Client: A methionine stands out on one strand of my target, a DUF1652 domain-containing protein from an unclassified Pseudomonas. I have an antibody Fv aimed at that strand and the neighboring helices.

The target sequence is: MFLSALELRNIVESSFLPKRCQCTLSPDLSMTVKVYSDRETDHLDLMVTGINAKHLNGCREINDLIAGLRSEMQHREANRPLHPDRKAL

The starting heavy and light chains are: VH: EVQLVESGGGLVQPGGSLRLSCAASGFIESDYYDHWVRQAPGKGLEWVASINTEDGKTYYADSVKGRFTISADTSKNTAYLQMNSLRAEDTAVYYCARDQPSGMPVLGYWGQGTLVTVSS VL: DIQMTQSPSSLSASVGDRVTITCRASQSIRSRRAWYQQKPGKAPKLLIYSRSLDWSGVPSRFSGSRSGTDFTLTISSLQPEDFATYYCQQSESGIYTFGQGTKVEIK

Consultant: The structures and the direction of every binding change come from computation, with no measurement to confirm them. Numbering runs sequentially along each chain. Each variant is compared with the baseline, the best design up to that point.

Client: What happens with light R32→F and light S56→G?

Consultant: Predicted affinity decreases. In the baseline, light R32 in CDR-L1 forms a salt bridge with target E72 and a hydrogen bond with H75, despite the like charge of R76 nearby. Light S56 in CDR-L2 rests against target S30 and pairs backbones with G50. The variant cannot be placed reliably, and either substitution could be responsible.

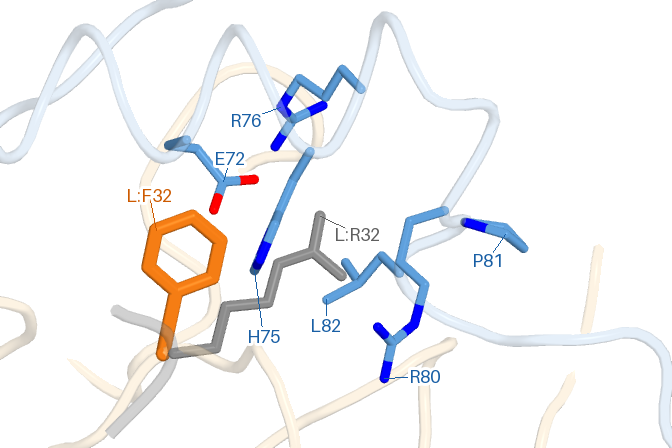
Light R32→F, overlaid on the baseline pose near target E72, H75 and R76, with the old side chain gray, the new one orange and target residues blue. Only one of the repeated predictions is pictured each time, with dashes for its possible hydrogen bonds; the discussion ignores those that don't recur across predictions.

Client: And light G94→L?

Consultant: The calculation disfavors it. This CDR-L3 glycine only grazes the target loop from P81 to P84. With leucine no dependable binding geometry emerges, perhaps because the position needs glycine's small size or flexibility.

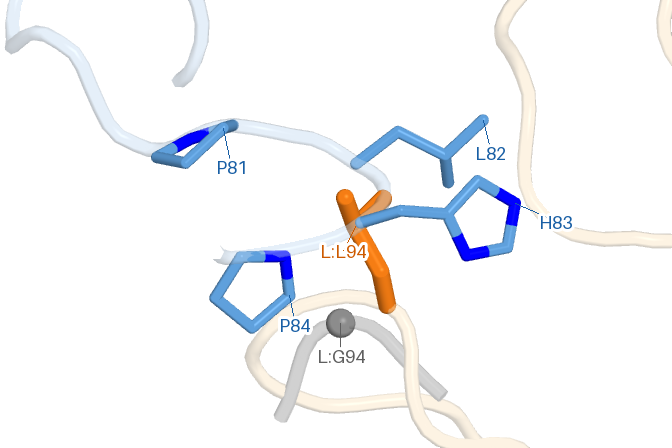
Light G94→L, overlaid on the baseline pose beside target P81 to P84.

Client: How about heavy E29→F?

Consultant: It is predicted to be neutral. The CDR-H1 glutamate lies against target M47, whereas phenylalanine finds no lasting contact, so that packing seems to contribute little. The baseline keeps glutamate.

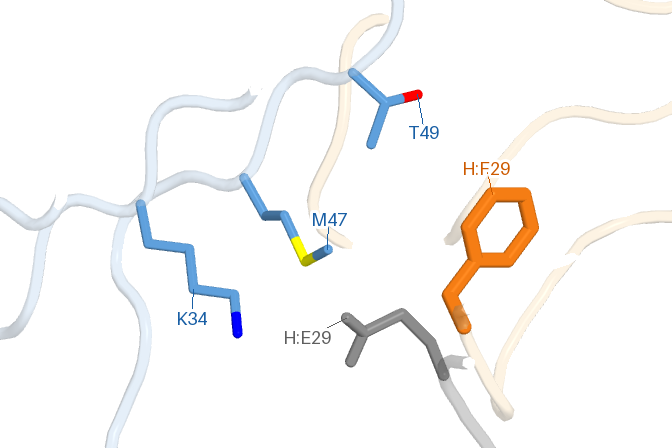
Heavy E29→F with target K34, M47 and T49.

Client: What of heavy Y109→N with light E92→N?

Consultant: The pair underperforms in silico. Heavy Y109 in CDR-H3 brushes target T49, and light E92 in CDR-L3 hydrogen-bonds to target H75. The shorter, uncharged asparagine might miss that histidine, but the variant's placement is too uncertain to tell.

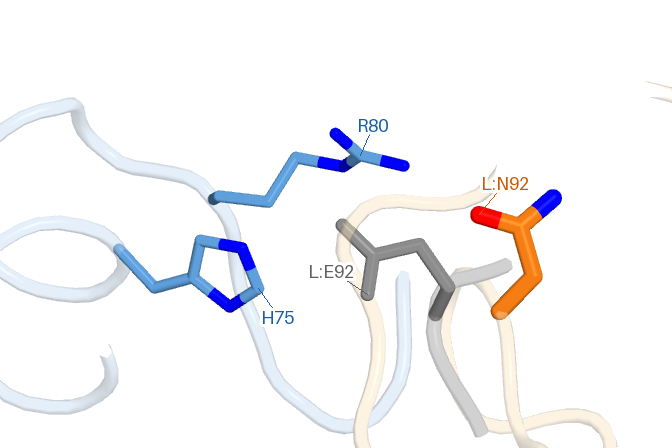
Light E92→N, overlaid on the baseline pose near target H75 and R80.

Client: Suppose I combine light R32→E and light R51→K?

Consultant: That is predicted to be deleterious. Light R51 in CDR-L2 lies on target A67 and G68, and lysine keeps its charge but not its flat tip. Glutamate at light 32 would face target E72 with a like charge. Repulsion is plausible, though there is no trustworthy model to show it.

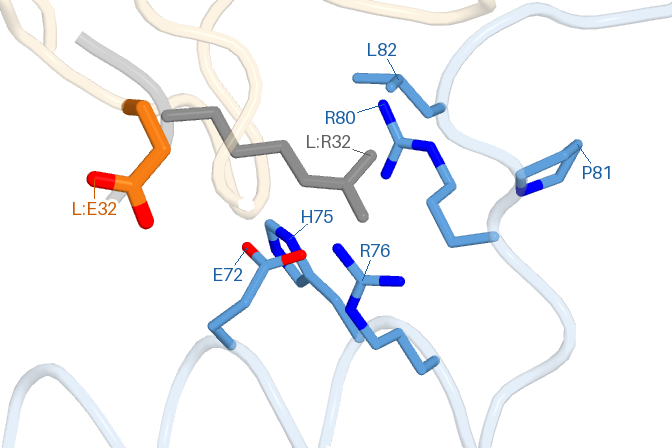
Light R32→E, overlaid on the baseline pose near target E72, H75 and R76.

Client: What does heavy P105→V do?

Consultant: It lowers predicted affinity. The CDR-H3 proline sits against target L82, and the valine variant has no well-defined pose. Both residues are hydrophobic, so valine's branched shape may be what suits the loop poorly.

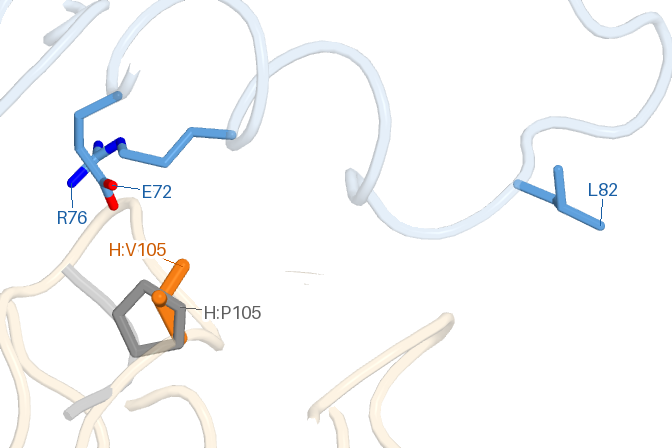
Heavy P105→V with target E72, R76 and L82.

Client: And heavy G103→A, in the same loop?

Consultant: This variant is disfavored by the calculation. The glycine backbone hydrogen-bonds to target R76, while the alanine version cannot be positioned with confidence. An added methyl group may crowd the interface or restrict the turn presenting that bond.

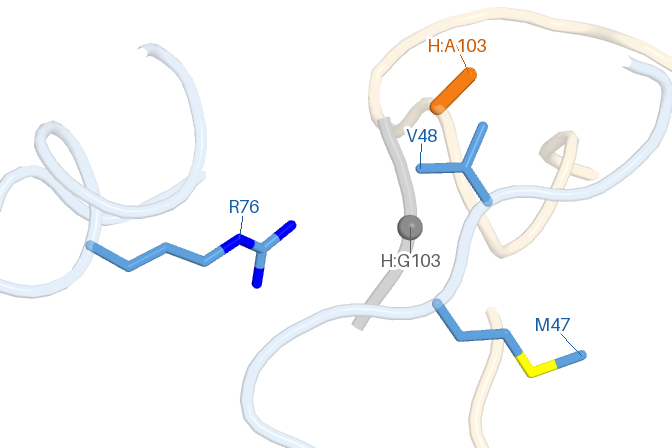
Heavy G103→A, overlaid on the baseline pose near target M47, V48 and R76.

Client: How does heavy Q100→D fare?

Consultant: It underperforms in silico. This CDR-H3 glutamine makes only glancing contact with target T49, and aspartate leaves the binding geometry unresolved. So faint a contact does not explain the result.

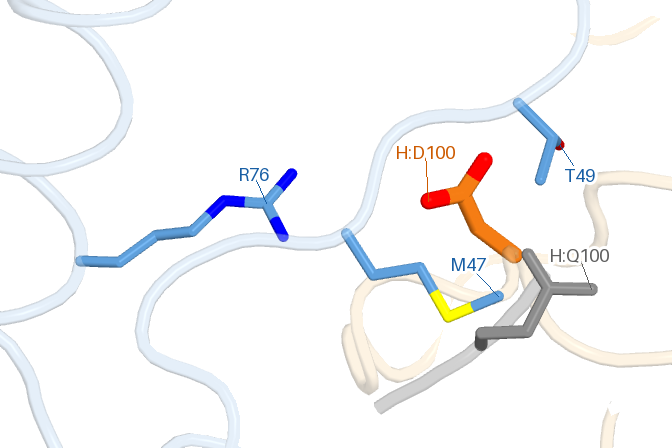
Heavy Q100→D with target M47, T49 and R76.

Client: What about light R30→N with light S56→I?

Consultant: Predicted affinity falls. Light R30 in CDR-L1 just reaches target H75, and light S56 has its backbone bond to target G50. Isoleucine branches close to the backbone and might disturb that pairing, but with two substitutions and no reliable pose, this is speculation.

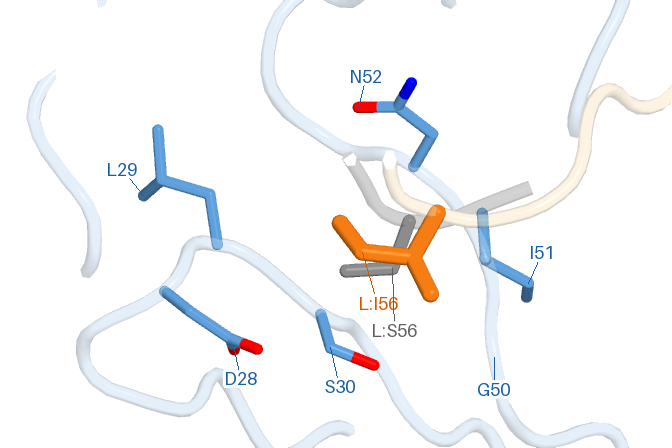
Light S56→I with target S30, G50 and N52.

Client: And light R30→T with light E92→Y?

Consultant: Together they are predicted to be deleterious. Both original residues approach target H75, the arginine loosely and the glutamate through a hydrogen bond. Replacing both charges may upset that polar patch, although the new contacts cannot be modelled dependably.

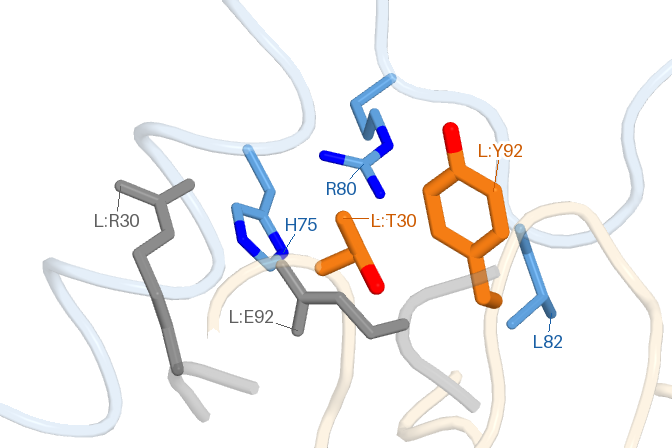
Light R30→T and E92→Y, overlaid on the baseline pose near target H75, R80 and L82.

Client: What comes of heavy Y33→T with light W55→Q?

Consultant: The calculation disfavors the combination. Heavy Y33 in CDR-H1 leans on target L82 and H83, and light W55 in CDR-L2 covers target G50. The smaller polar replacements presumably offer less packing surface, and the variant finds no convincing placement.

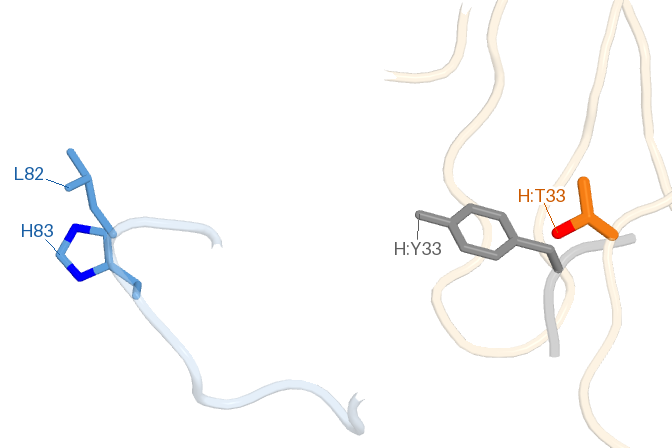
Heavy Y33→T with target L82 and H83.

Client: How about heavy S102→I with light S56→F?

Consultant: Predicted affinity increases, and this becomes the baseline. Heavy 102 in CDR-H3 keeps its backbone bond to target M47, and isoleucine adds packing against L44 and M47. Light F56 retains the serine's contacts with target S30 and G50 and also reaches N52. Light D54 gains a hydrogen bond to target N52, while heavy Y33 leaves target L82. Hydrophobic surface added over intact backbone bonds probably helps, though neither substitution can be credited alone.

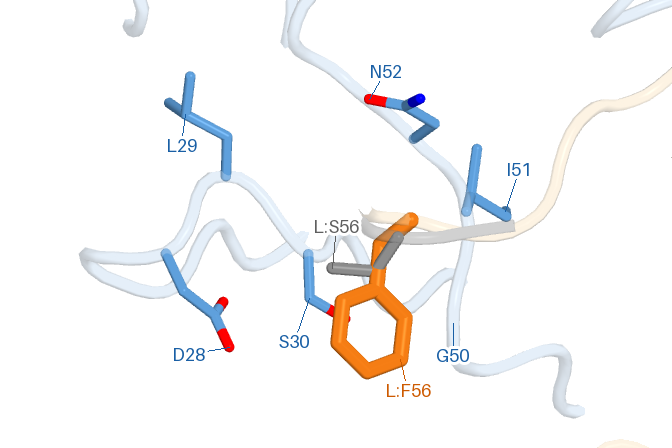
Light S56→F with target S30, G50 and N52.

Client: From there, what do heavy Y33→W and heavy P105→V do?

Consultant: They underperform in silico. In this baseline the tyrosine only skims target P84 and the proline target E72, and neither replacement holds a contact. The binder shifts, and light Y49 gains a hydrogen bond to the backbone of target I51. Three others disappear, which may account for the decline: heavy G103 to target R76, light D54 to target N52, and light E92 to target H75.

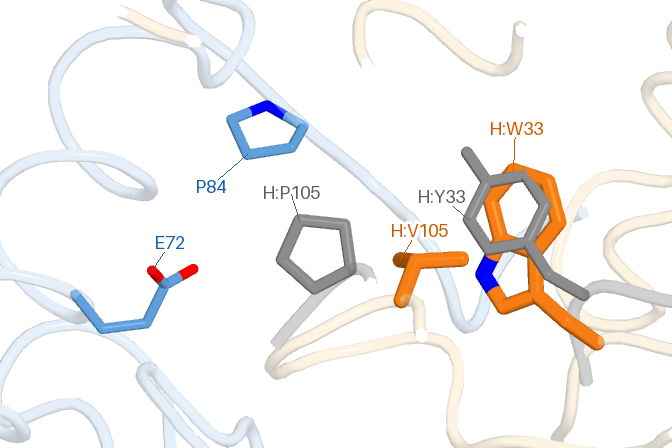
Heavy P105→V and Y33→W with target E72 and P84.

Client: And heavy P105→Y with light L53→I?

Consultant: The pair is predicted to be beneficial and is carried forward. Tyrosine packs against target E72, which proline hardly reached, while light 53 in CDR-L2 stays on target L65. The backbone of light V58 gains a hydrogen bond to target H55, and light D54 loses its extra one to target N52. The ring's longer reach may help, but the two effects are not separated.

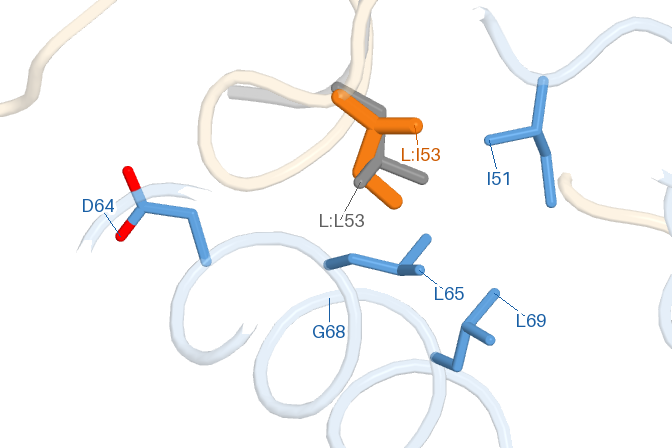
Light L53→I with target I51, L65 and G68.

Client: What happens with light D54→Y?

Consultant: It outperforms the baseline in silico and replaces it. This CDR-L2 position keeps its backbone bond to target N52 and its packing on N52 and H55, but gives up aspartate's hydrogen bond to H55. Light I53 now also meets target I51. An aromatic face apparently suits this spot better than a charge.

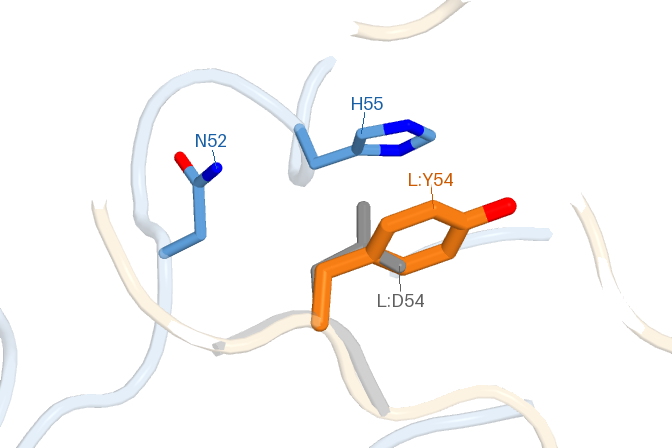
Light D54→Y with target N52 and H55.

Client: What about heavy M104→P with light R32→F?

Consultant: Predicted affinity drops sharply. The CDR-H3 methionine nestles among target L46, V48, L69 and E72, whereas proline scarcely reaches M47 and E72. Phenylalanine keeps none of the arginine's contacts. The binder moves, losing the backbone bonds from heavy I102 to target M47 and heavy G103 to target R76. Heavy Y105 trades target E72 for R76, and light R30 and R33 pick up target H75 and E72, evidently too little to compensate.

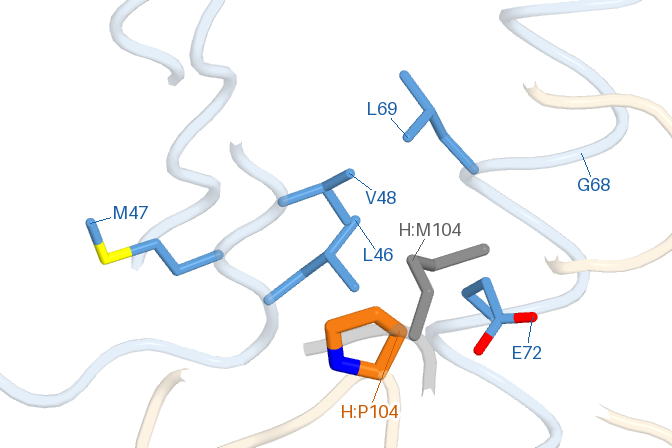
Heavy M104→P with target L46, V48, L69 and E72.

Client: And heavy I28→T with light R32→F?

Consultant: The calculation strongly disfavors it, and yields no credible pose. Heavy I28 in CDR-H1 has no persistent target contact, so suspicion falls on removing light R32's bonds to target E72 and H75. An indirect effect of the threonine remains possible.

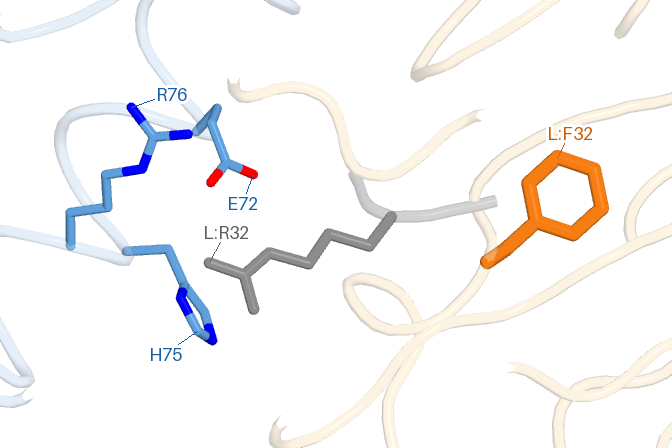
Light R32→F, overlaid on the baseline pose near target E72, H75 and R76.

Client: Which design comes out best overall?

Consultant: The one with heavy S102→I and P105→Y plus light L53→I, D54→Y and S56→F. Its predicted binding is far better than the start's, with moderate confidence in the modelled interface.

Its sequence is: VH: EVQLVESGGGLVQPGGSLRLSCAASGFIESDYYDHWVRQAPGKGLEWVASINTEDGKTYYADSVKGRFTISADTSKNTAYLQMNSLRAEDTAVYYCARDQPIGMYVLGYWGQGTLVTVSS VL: DIQMTQSPSSLSASVGDRVTITCRASQSIRSRRAWYQQKPGKAPKLLIYSRSIYWFGVPSRFSGSRSGTDFTLTISSLQPEDFATYYCQQSESGIYTFGQGTKVEIK

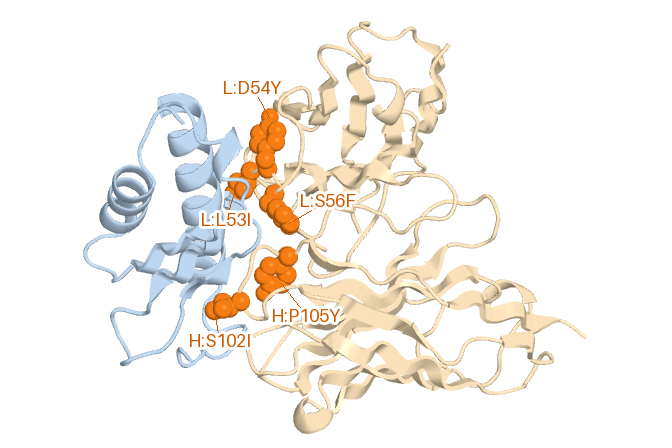
The final complex, target pale blue and binder pale orange, with side chains that differ from the start as orange spheres.

Client: So what does this target want from a binder?

Consultant: The predictions favor backbone pairing reinforced by hydrophobic side chains. Heavy 102 pairs with target M47, and light 54 and 56 with target N52 and G50. Isoleucine at heavy 102 and aromatics at light 54 and 56 add packing around those bonds, though only light Y54 is assessed alone.

Between strand and helix, they favor a long hydrophobic residue at heavy 104 against target L46, V48 and L69, with glycine at heavy 103 bonding to target R76 and tyrosine at heavy 105 on target E72. Light 53 suits an aliphatic residue against target I51 and L65. Arginine at light 32 complements target E72 and H75, and every variant replacing it does worse in silico, albeit always alongside another substitution.

The calculations argue against heavy G103→A, P105→V and Q100→D and light G94→L individually. Less conclusively, they discourage proline at heavy 104, replacing light E92, and stripping the aromatic rings from heavy 33 and light 55 together.